The target is a lactococcin 972-like bacteriocin from Plantibacter, possibly just one domain of it.

Target sequence: MENEMRWKRGVAIVALSTTLAVAGAGSAHAVTVNPPEGGTWSYGTDSPSRGTWSDYLHHGSRHHSLAGNASYERKSPVVNLGYWSEVSVETSLWGNYAKYNLD

Starting minibinder: MTFEEVWEELEREGRLEMRELPNGNLLLLLRPKDGKEGIALAFDPNDPRMERVIEEAEEKDIDPEEFIELMRKAFKV

Computed backbone of the complex, before any changes:
């Protein structure tokens, strides 16, 4: 019990120390990052129009992206350099995720 | 190196990040070692699968690299 709560507190402390305020976006929560493998990865959850989604752009490699919820996962087509891969699924109450891959 | 020091190093490398969403869920960015993929997972911190991850983490004294893999297995991502 005590160790379990210390782990949960440790995870929460790390999350709070890295949290950036999300303002002005309403209910949709979108994040854009530049992965170490290169490119630009944009993903989000709870979008009224897209649900849970994953878009990936890479200029050096073929690539794809995936979006999933508690029930199923969808994979984008594999696309060539310089093109966005795009995919979305409905957002479920839990178990939503986004992924990217190089090919 | 301590757990926290390894975690911070992975964050600097863009391999691990955790944020709190407005609805109280956590958003965890994961990058497996040697992988060419990134994963973003939104989950309830009170999810029973998280309890299982924590129990195994304490039993085996895992580091943040192993935590990434344990989360992937528990949430099937």
């Amino acid at each position: 019990m005590e160790n379990e709560m210390r782990w949960k507190r440790g995870v929460a402390i790390v999350a709070l120390s890295t949290t950036l305020a999300v303002a002005g976006a309403g209910s949709a929560h979108a994040v854009t990052v530049n992965p170490p493998e290169g490119g630009t990865w944009s993903y989000g959850t709870d979008s009224p129009s897209r649900g849970t989604w994953s878009d990936y752009l890479h200029h050096g490699s073929r690539h794809h992206s995936l979006a999933g919820n508690a029930s199923y996962e969808r994979k984008s087509p594999v696309v060539n350099l310089g093109y966005w891969s795009e995919v979305s699924v409905e957002t479920s109450l839990w178990g939503n995720y986004a992924k990217y891959n190089l090919d | 190196m301590t757990f926290e020091e390894v975690w911070e190093e992975l964050e600097r490398e863009g391999r691990l990040e955790m944020r709190e969403l407005p609805n109280g869920n956590l958003l965890l960015l994961l990058r497996p070692k040697d992988g060419k993929e990134g994963i973003a997972l939104a989950f309830d911190p009170n999810d029973p699968r998280m309890e299982r991850v924590i129990e195994e983490a304490e039993e085996k004294d895992i580091d943040p690299e192993e935590f990434i893999e344990l989360m992937r297995k528990a949430f099937k991502v």

All structures and effects on binding here are computed predictions, not measurements.

## Step 1: Leu26Phe/Arg49Lys

Binder Leu26, on strand 2, has no steady target contact, and Arg49, on helix 2, grazes target Trp94. What does Leu26Phe/Arg49Lys do?

Prediction: It underperforms the starting design, which remains the current lead. Phe26 reaches target Val11 and Lys49 still grazes Trp94, so the contacts do not explain the loss.

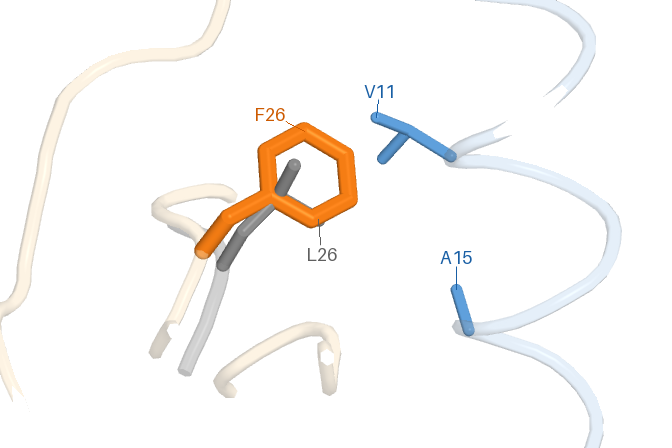
Leu26Phe near target Val11 and Ala15, with the old side chain gray, the new one orange and target residues blue. The close-ups each come from a single predicted structure, whose polar contacts are dashed; only those that persist from model to model count as bonds in the text.

## Step 2: Lys36Tyr/Ala40Leu

Binder Lys36, in a loop, pairs backbones with target Leu102. Ala40, on strand 3, does so with target Ala98 while resting against Trp41 and Tyr43. How does Lys36Tyr/Ala40Leu fare?

Prediction: It ranks far worse, and the model cannot place it reliably. Leucine may crowd the aromatic rings, though either change could be responsible.

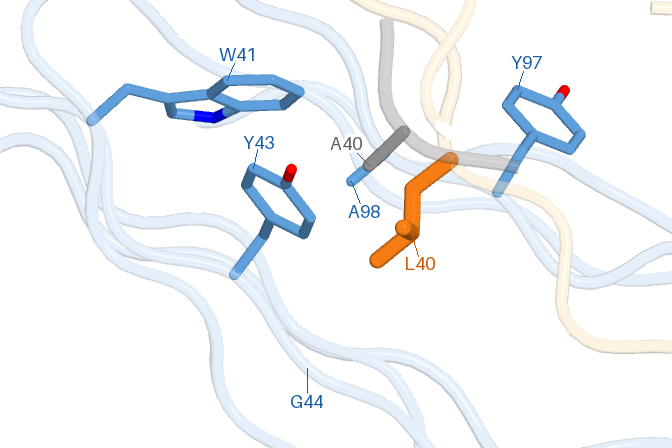
Ala40Leu near target Trp41, Tyr43 and Ala98.

## Step 3: Glu37Arg

Binder Glu37, on strand 3, lies against target Asn101. What follows from reversing its charge with Glu37Arg?

Prediction: Affinity is expected to rise, making this the current lead. Arg37 keeps the Asn101 contact, and binder Met50 gains target Trp7, while binder Met18 and Arg31 lose some contacts. Positive charge may suit the nearby target Glu37, though no new salt bridge appears.

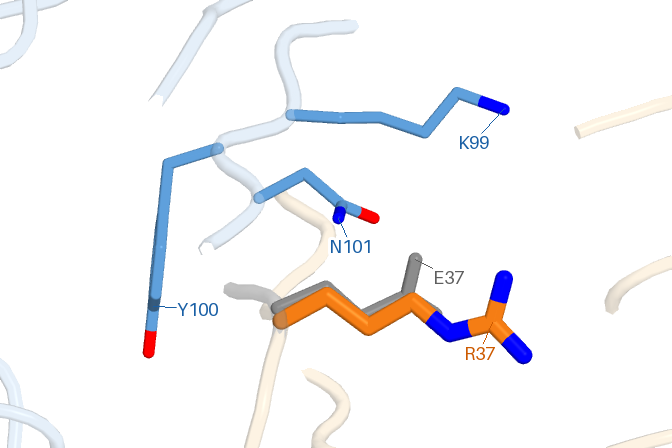
Glu37Arg beside target Lys99, Tyr100 and Asn101.

## Step 4: Leu41Phe/Glu51Leu

Binder Leu41, on strand 3, touches target Tyr97, while Glu51, on helix 2, has no lasting partner. What about Leu41Phe/Glu51Leu?

Prediction: The pair comes out ahead and is carried forward. Phe41 keeps Tyr97, Leu51 meets target Glu4, and binder Trp7 and Pro45 engage target Trp7, although binder Ala42 loses a backbone hydrogen bond. Aromatic packing or removing an acid near Glu4 could each help.

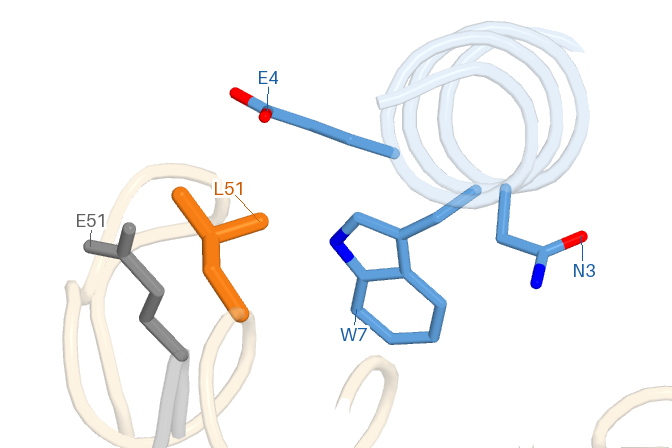
Glu51Leu near target Asn3, Glu4 and Trp7.

## Step 5: Ile39Asn

Binder Ile39, on strand 3, sits against target Lys99. How does Ile39Asn compare?

Prediction: It falls far behind the current lead, although Asn39 still touches Lys99. Isoleucine probably suits both the strand and lysine's hydrocarbon stem better than polar asparagine does.

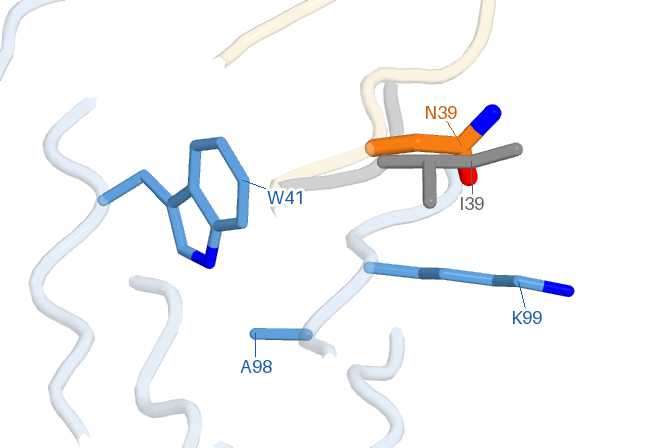
Ile39Asn near target Trp41, Ala98 and Lys99.

## Step 6: Leu21Phe/Arg72Tyr

Binder Leu21, on strand 1, currently has no steady contact, and Arg72, on helix 3, is near the like charge of target Lys99. What does Leu21Phe/Arg72Tyr bring?

Prediction: It ranks much worse. Phe21 meets target His29 and the like-charge pairing disappears, but the binder shifts, losing contacts with target Tyr97, Trp7 and Lys8. That shift may outweigh the local gains.

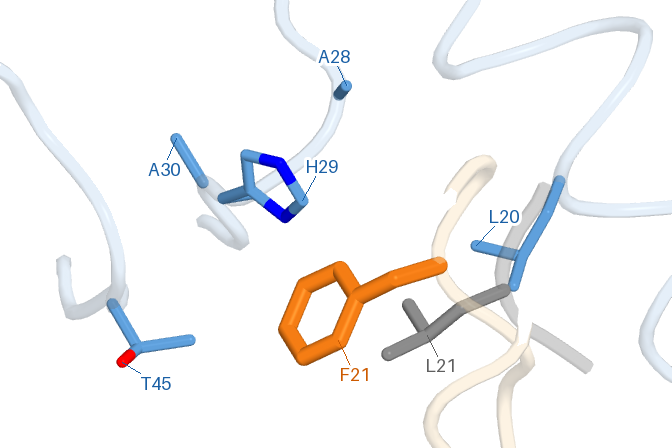
Leu21Phe near target Ala28, His29 and Ala30.

## Step 7: Phe3Met/Leu51Thr

Binder Phe3, on helix 1, touches target Trp7, and Leu51 touches target Glu4. What happens with Phe3Met/Leu51Thr?

Prediction: The pair is severely damaging in silico, leaving the binding mode uncertain. Losing a ring and adding threonine, a poor helix former, may both loosen the hold on the target's helix.

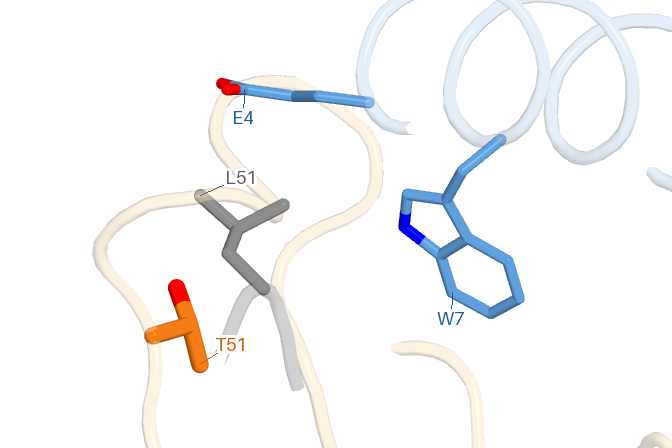
Leu51Thr, overlaid on the current lead's pose, near target Glu4 and Trp7.

## Step 8: Leu51Ala/Lys76Glu

Binder Leu51 contacts target Glu4, and Lys76, in the tail, brushes target Tyr97. Where does Leu51Ala/Lys76Glu rank?

Prediction: It ranks worse. Ala51 no longer holds Glu4, Glu76 still brushes Tyr97, and binder Asn46 loses its hydrogen bond to target Lys8. Lost packing is plausible, but the charge reversal may also matter.

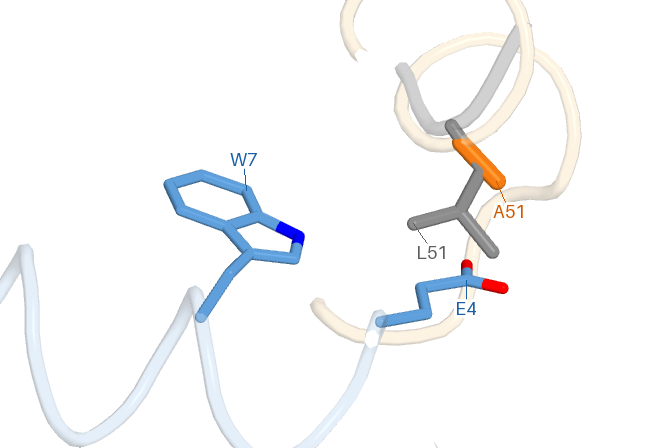
Leu51Ala near target Glu4 and Trp7.

## Step 9: Pro45Val/Leu51Ala

Binder Pro45, in a loop, hydrogen-bonds through its backbone to target Trp7, while Leu51 meets target Glu4. What is the effect of Pro45Val/Leu51Ala?

Prediction: Modelled affinity falls sharply, and both interactions vanish. Proline may shape the loop for that hydrogen bond, though its contribution is not isolated.

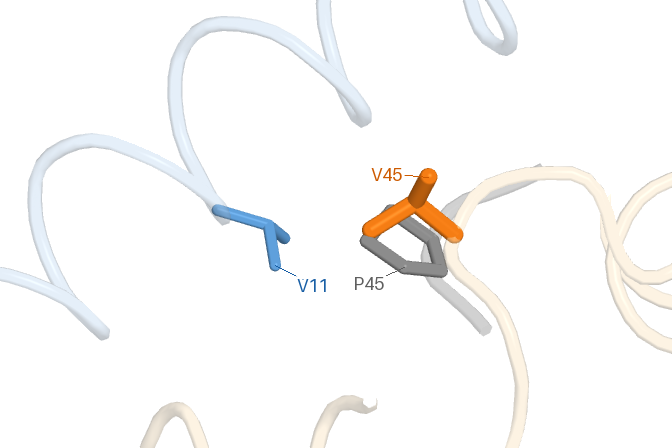
Pro45Val near target Val11.

## Step 10: Arg37Glu/Lys60Arg

Binder Arg37 touches target Asn101, and Lys60, on helix 2, has no regular partner. How does Arg37Glu/Lys60Arg perform?

Prediction: It underperforms badly. The changed positions gain and lose no contacts, but the binder moves, giving up links to target Arg6, Trp7 and Val11. Alongside step 3, this suggests a preference for arginine over glutamate at 37.

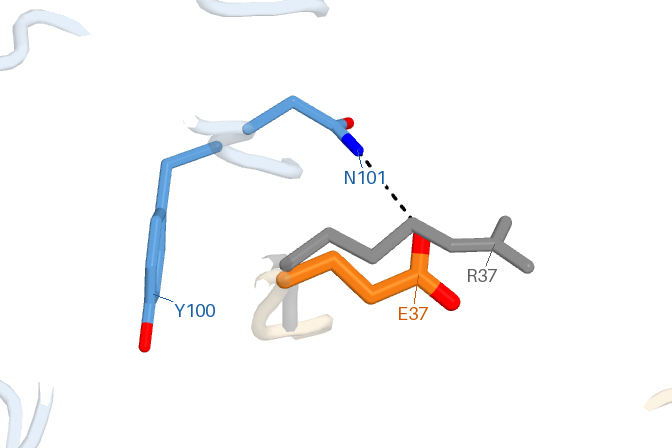
Arg37Glu beside target Tyr100 and Asn101.

## Step 11: Glu11Gln/Leu27Met

Binder Glu11, on helix 1, makes no steady contact, and Leu27, on strand 2, only skims target Val31 and Tyr43. What comes of Glu11Gln/Leu27Met?

Prediction: It outperforms the current lead and replaces it. Met27 settles against Tyr43, binder Arg19 reaches Val31, and binder Ala42 regains its backbone bond to target Asn96. Flexible methionine may fit the ring better, though Gln11, still without contacts, could contribute.

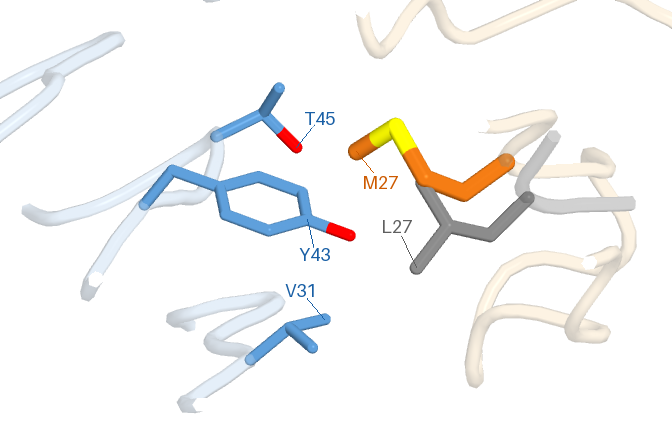
Leu27Met near target Val31, Tyr43 and Thr45.

## Step 12: Leu51Asp/Ile54Ala

On helix 2, binder Leu51 touches target Glu4 and Trp7, and Ile54 touches target Asn3 and Trp7. What does Leu51Asp/Ile54Ala do?

Prediction: It is tolerated, ranking about level, and is not kept. Ala54 hardly reaches Trp7, but Asp51 hydrogen-bonds to the backbone of target Arg6 and Trp7. These bonds may offset lost packing, perhaps using room left by alanine.

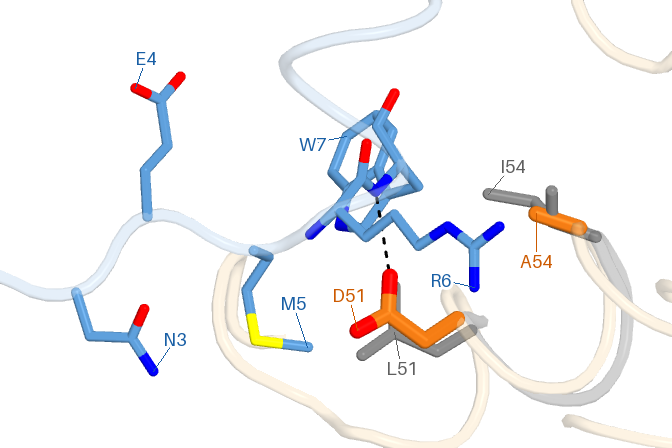
Leu51Asp/Ile54Ala beside target Asn3 through Trp7.

## Step 13: Gly38Ala

Binder Gly38, on strand 3, pairs backbones with target Tyr100. How does adding a methyl group with Gly38Ala play out?

Prediction: The ranking barely moves, so the current lead stays. Ala38 keeps the bond and nestles against target Trp41 and Tyr100. A methyl apparently fits without clear benefit.

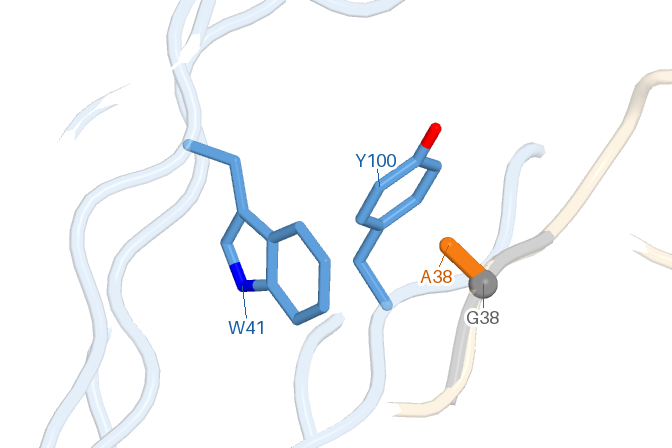
Gly38Ala beside target Trp41 and Tyr100.

## Step 14: Leu26Tyr/Leu51Asp

Binder Leu26 now touches target Trp7 and Val11, and Leu51 touches target Glu4 and Trp7. What about Leu26Tyr/Leu51Asp?

Prediction: It comes out far behind. Tyr26 loses Val11, and Asp51 merely grazes target Asn3, without the bonds of step 12. Aspartate's effect seems to depend on its neighbours, and a ring at 26 may fit poorly.

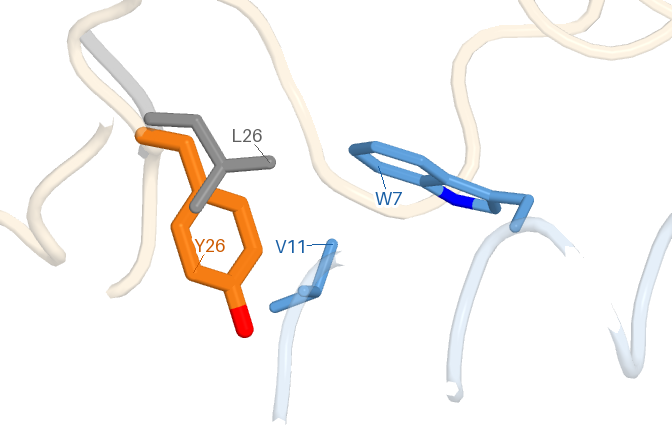
Leu26Tyr near target Trp7 and Val11.

## Step 15: Gly38Ser/Ile54Met

Binder Gly38 bonds to the backbone of target Tyr100, while Ile54 contacts target Asn3 and Trp7. How does Gly38Ser/Ile54Met rank?

Prediction: It ranks far worse, with no dependable model of the complex. A hydroxyl may be unwelcome where a methyl fits, or methionine may disturb packing around Trp7.

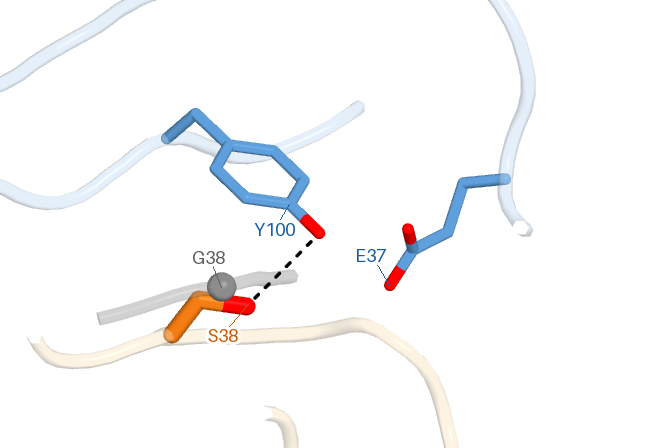
Gly38Ser near target Glu37 and Tyr100.

## Step 16: Glu20Arg/Glu55Arg

Binder Glu20, on strand 1, rests on target Ala15, and Glu55, on helix 2, brushes target Asn3. What follows from Glu20Arg/Glu55Arg?

Prediction: Computed affinity drops steeply. Arg20 moves to target Val22, Arg55 has no steady partner, and the binder loses a salt bridge to target Arg6 and two contacts with target Trp7. Added positive charge may disfavor this helix, which carries Arg6 and Lys8.

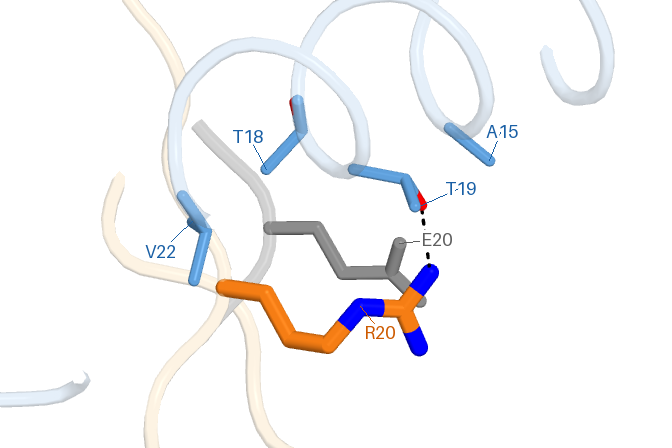
Glu20Arg near target Ala15, Thr18 and Val22.

## Step 17: Gly35Pro/Ala40Leu

Binder Gly35, in a loop, skims target Glu37 and Leu102. Ala40 touches target Trp41 and Tyr43 and bonds to Ala98. What does Gly35Pro/Ala40Leu yield?

Prediction: It is highly damaging in silico, and the binder finds no reliable position. The echo of step 2 points to crowding by Leu40, though proline could also strain the loop.

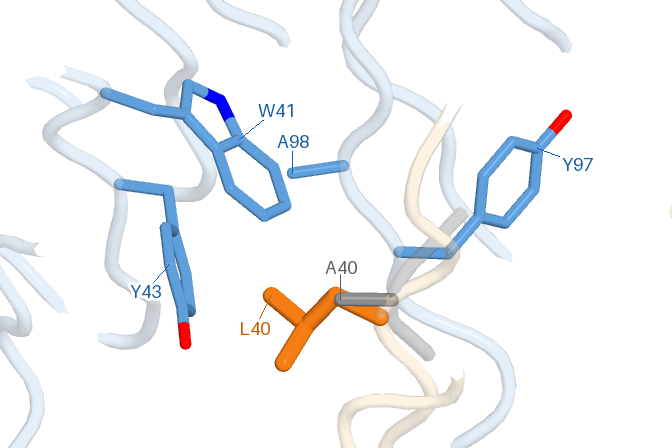
Ala40Leu near target Trp41, Tyr43, Tyr97 and Ala98.

## Step 18: Arg19Ser/Ile54Val

Binder Arg19, on strand 1, touches target Val31, and Ile54 touches target Asn3 and Trp7. How does Arg19Ser/Ile54Val fare?

Prediction: It underperforms by a wide margin. Ser19 loses Val31, Val54 keeps only Trp7, and binder Ala42 loses its bond to target Asn96. Since step 12 tolerates a smaller residue at 54, losing arginine's reach is the likelier cause, though unconfirmed.

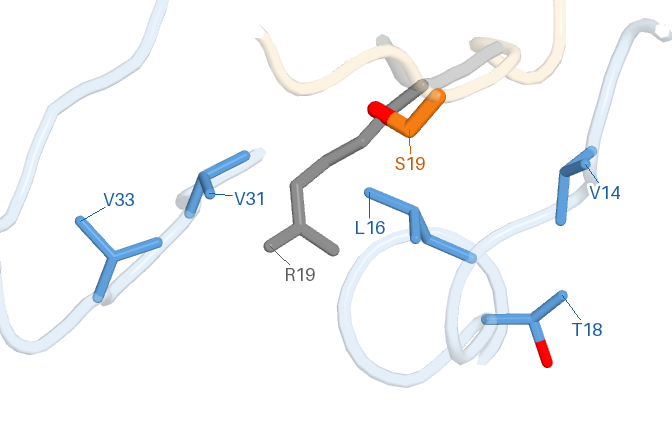
Arg19Ser near target Val14, Val31 and Val33.

## What this target wants

The best design comes from step 11. It carries Glu11Gln/Leu27Met/Glu37Arg/Leu41Phe/Glu51Leu and ranks far better than the start, with a confidently predicted interface.

Final sequence: MTFEEVWEELQREGRLEMRELPNGNLMLLLRPKDGKRGIAFAFDPNDPRMLRVIEEAEEKDIDPEEFIELMRKAFKV

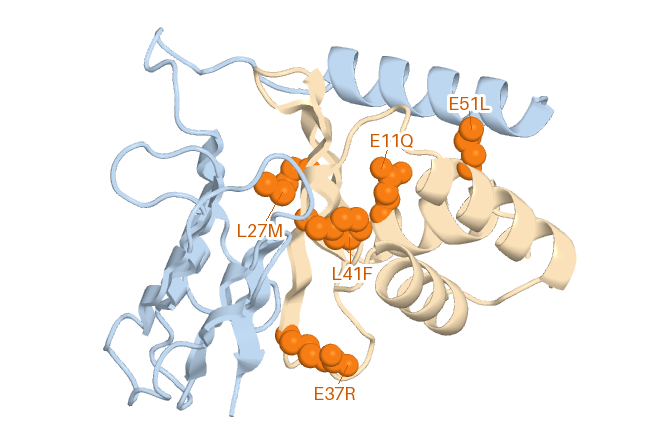
The final complex, with the target pale blue, the binder pale orange and side chains that differ from the start as orange spheres.

The predictions favor a binder strand that pairs with target Asn96, Ala98, Tyr100 and Leu102 through the backbone of binder residues 42, 40, 38 and 36. Along it, they prefer arginine at 37, glycine or alanine at 38, hydrophobic isoleucine at 39 and small alanine at 40, with Phe41 against target Tyr97. Nearby, binder Met27 and Leu29 cover target Tyr43, Arg19 reaches target Val31, and Arg31 forms a salt bridge with target Glu37.

They also favor a hydrophobic cradle for target Trp7, built from binder Trp7, Met18, Leu26, Phe43, Met50, Leu51 and Ile54. Binder Pro45 adds a backbone hydrogen bond, and binder Glu4 and Glu58 pair with target Arg6.

The clearest thing to avoid in the binder is asparagine at 39, followed by glutamate at 37. On evidence from paired changes only, the predictions also disfavor leucine at 40, rings at 26, alanine or threonine at 51, and added positive charge beside the target's helix.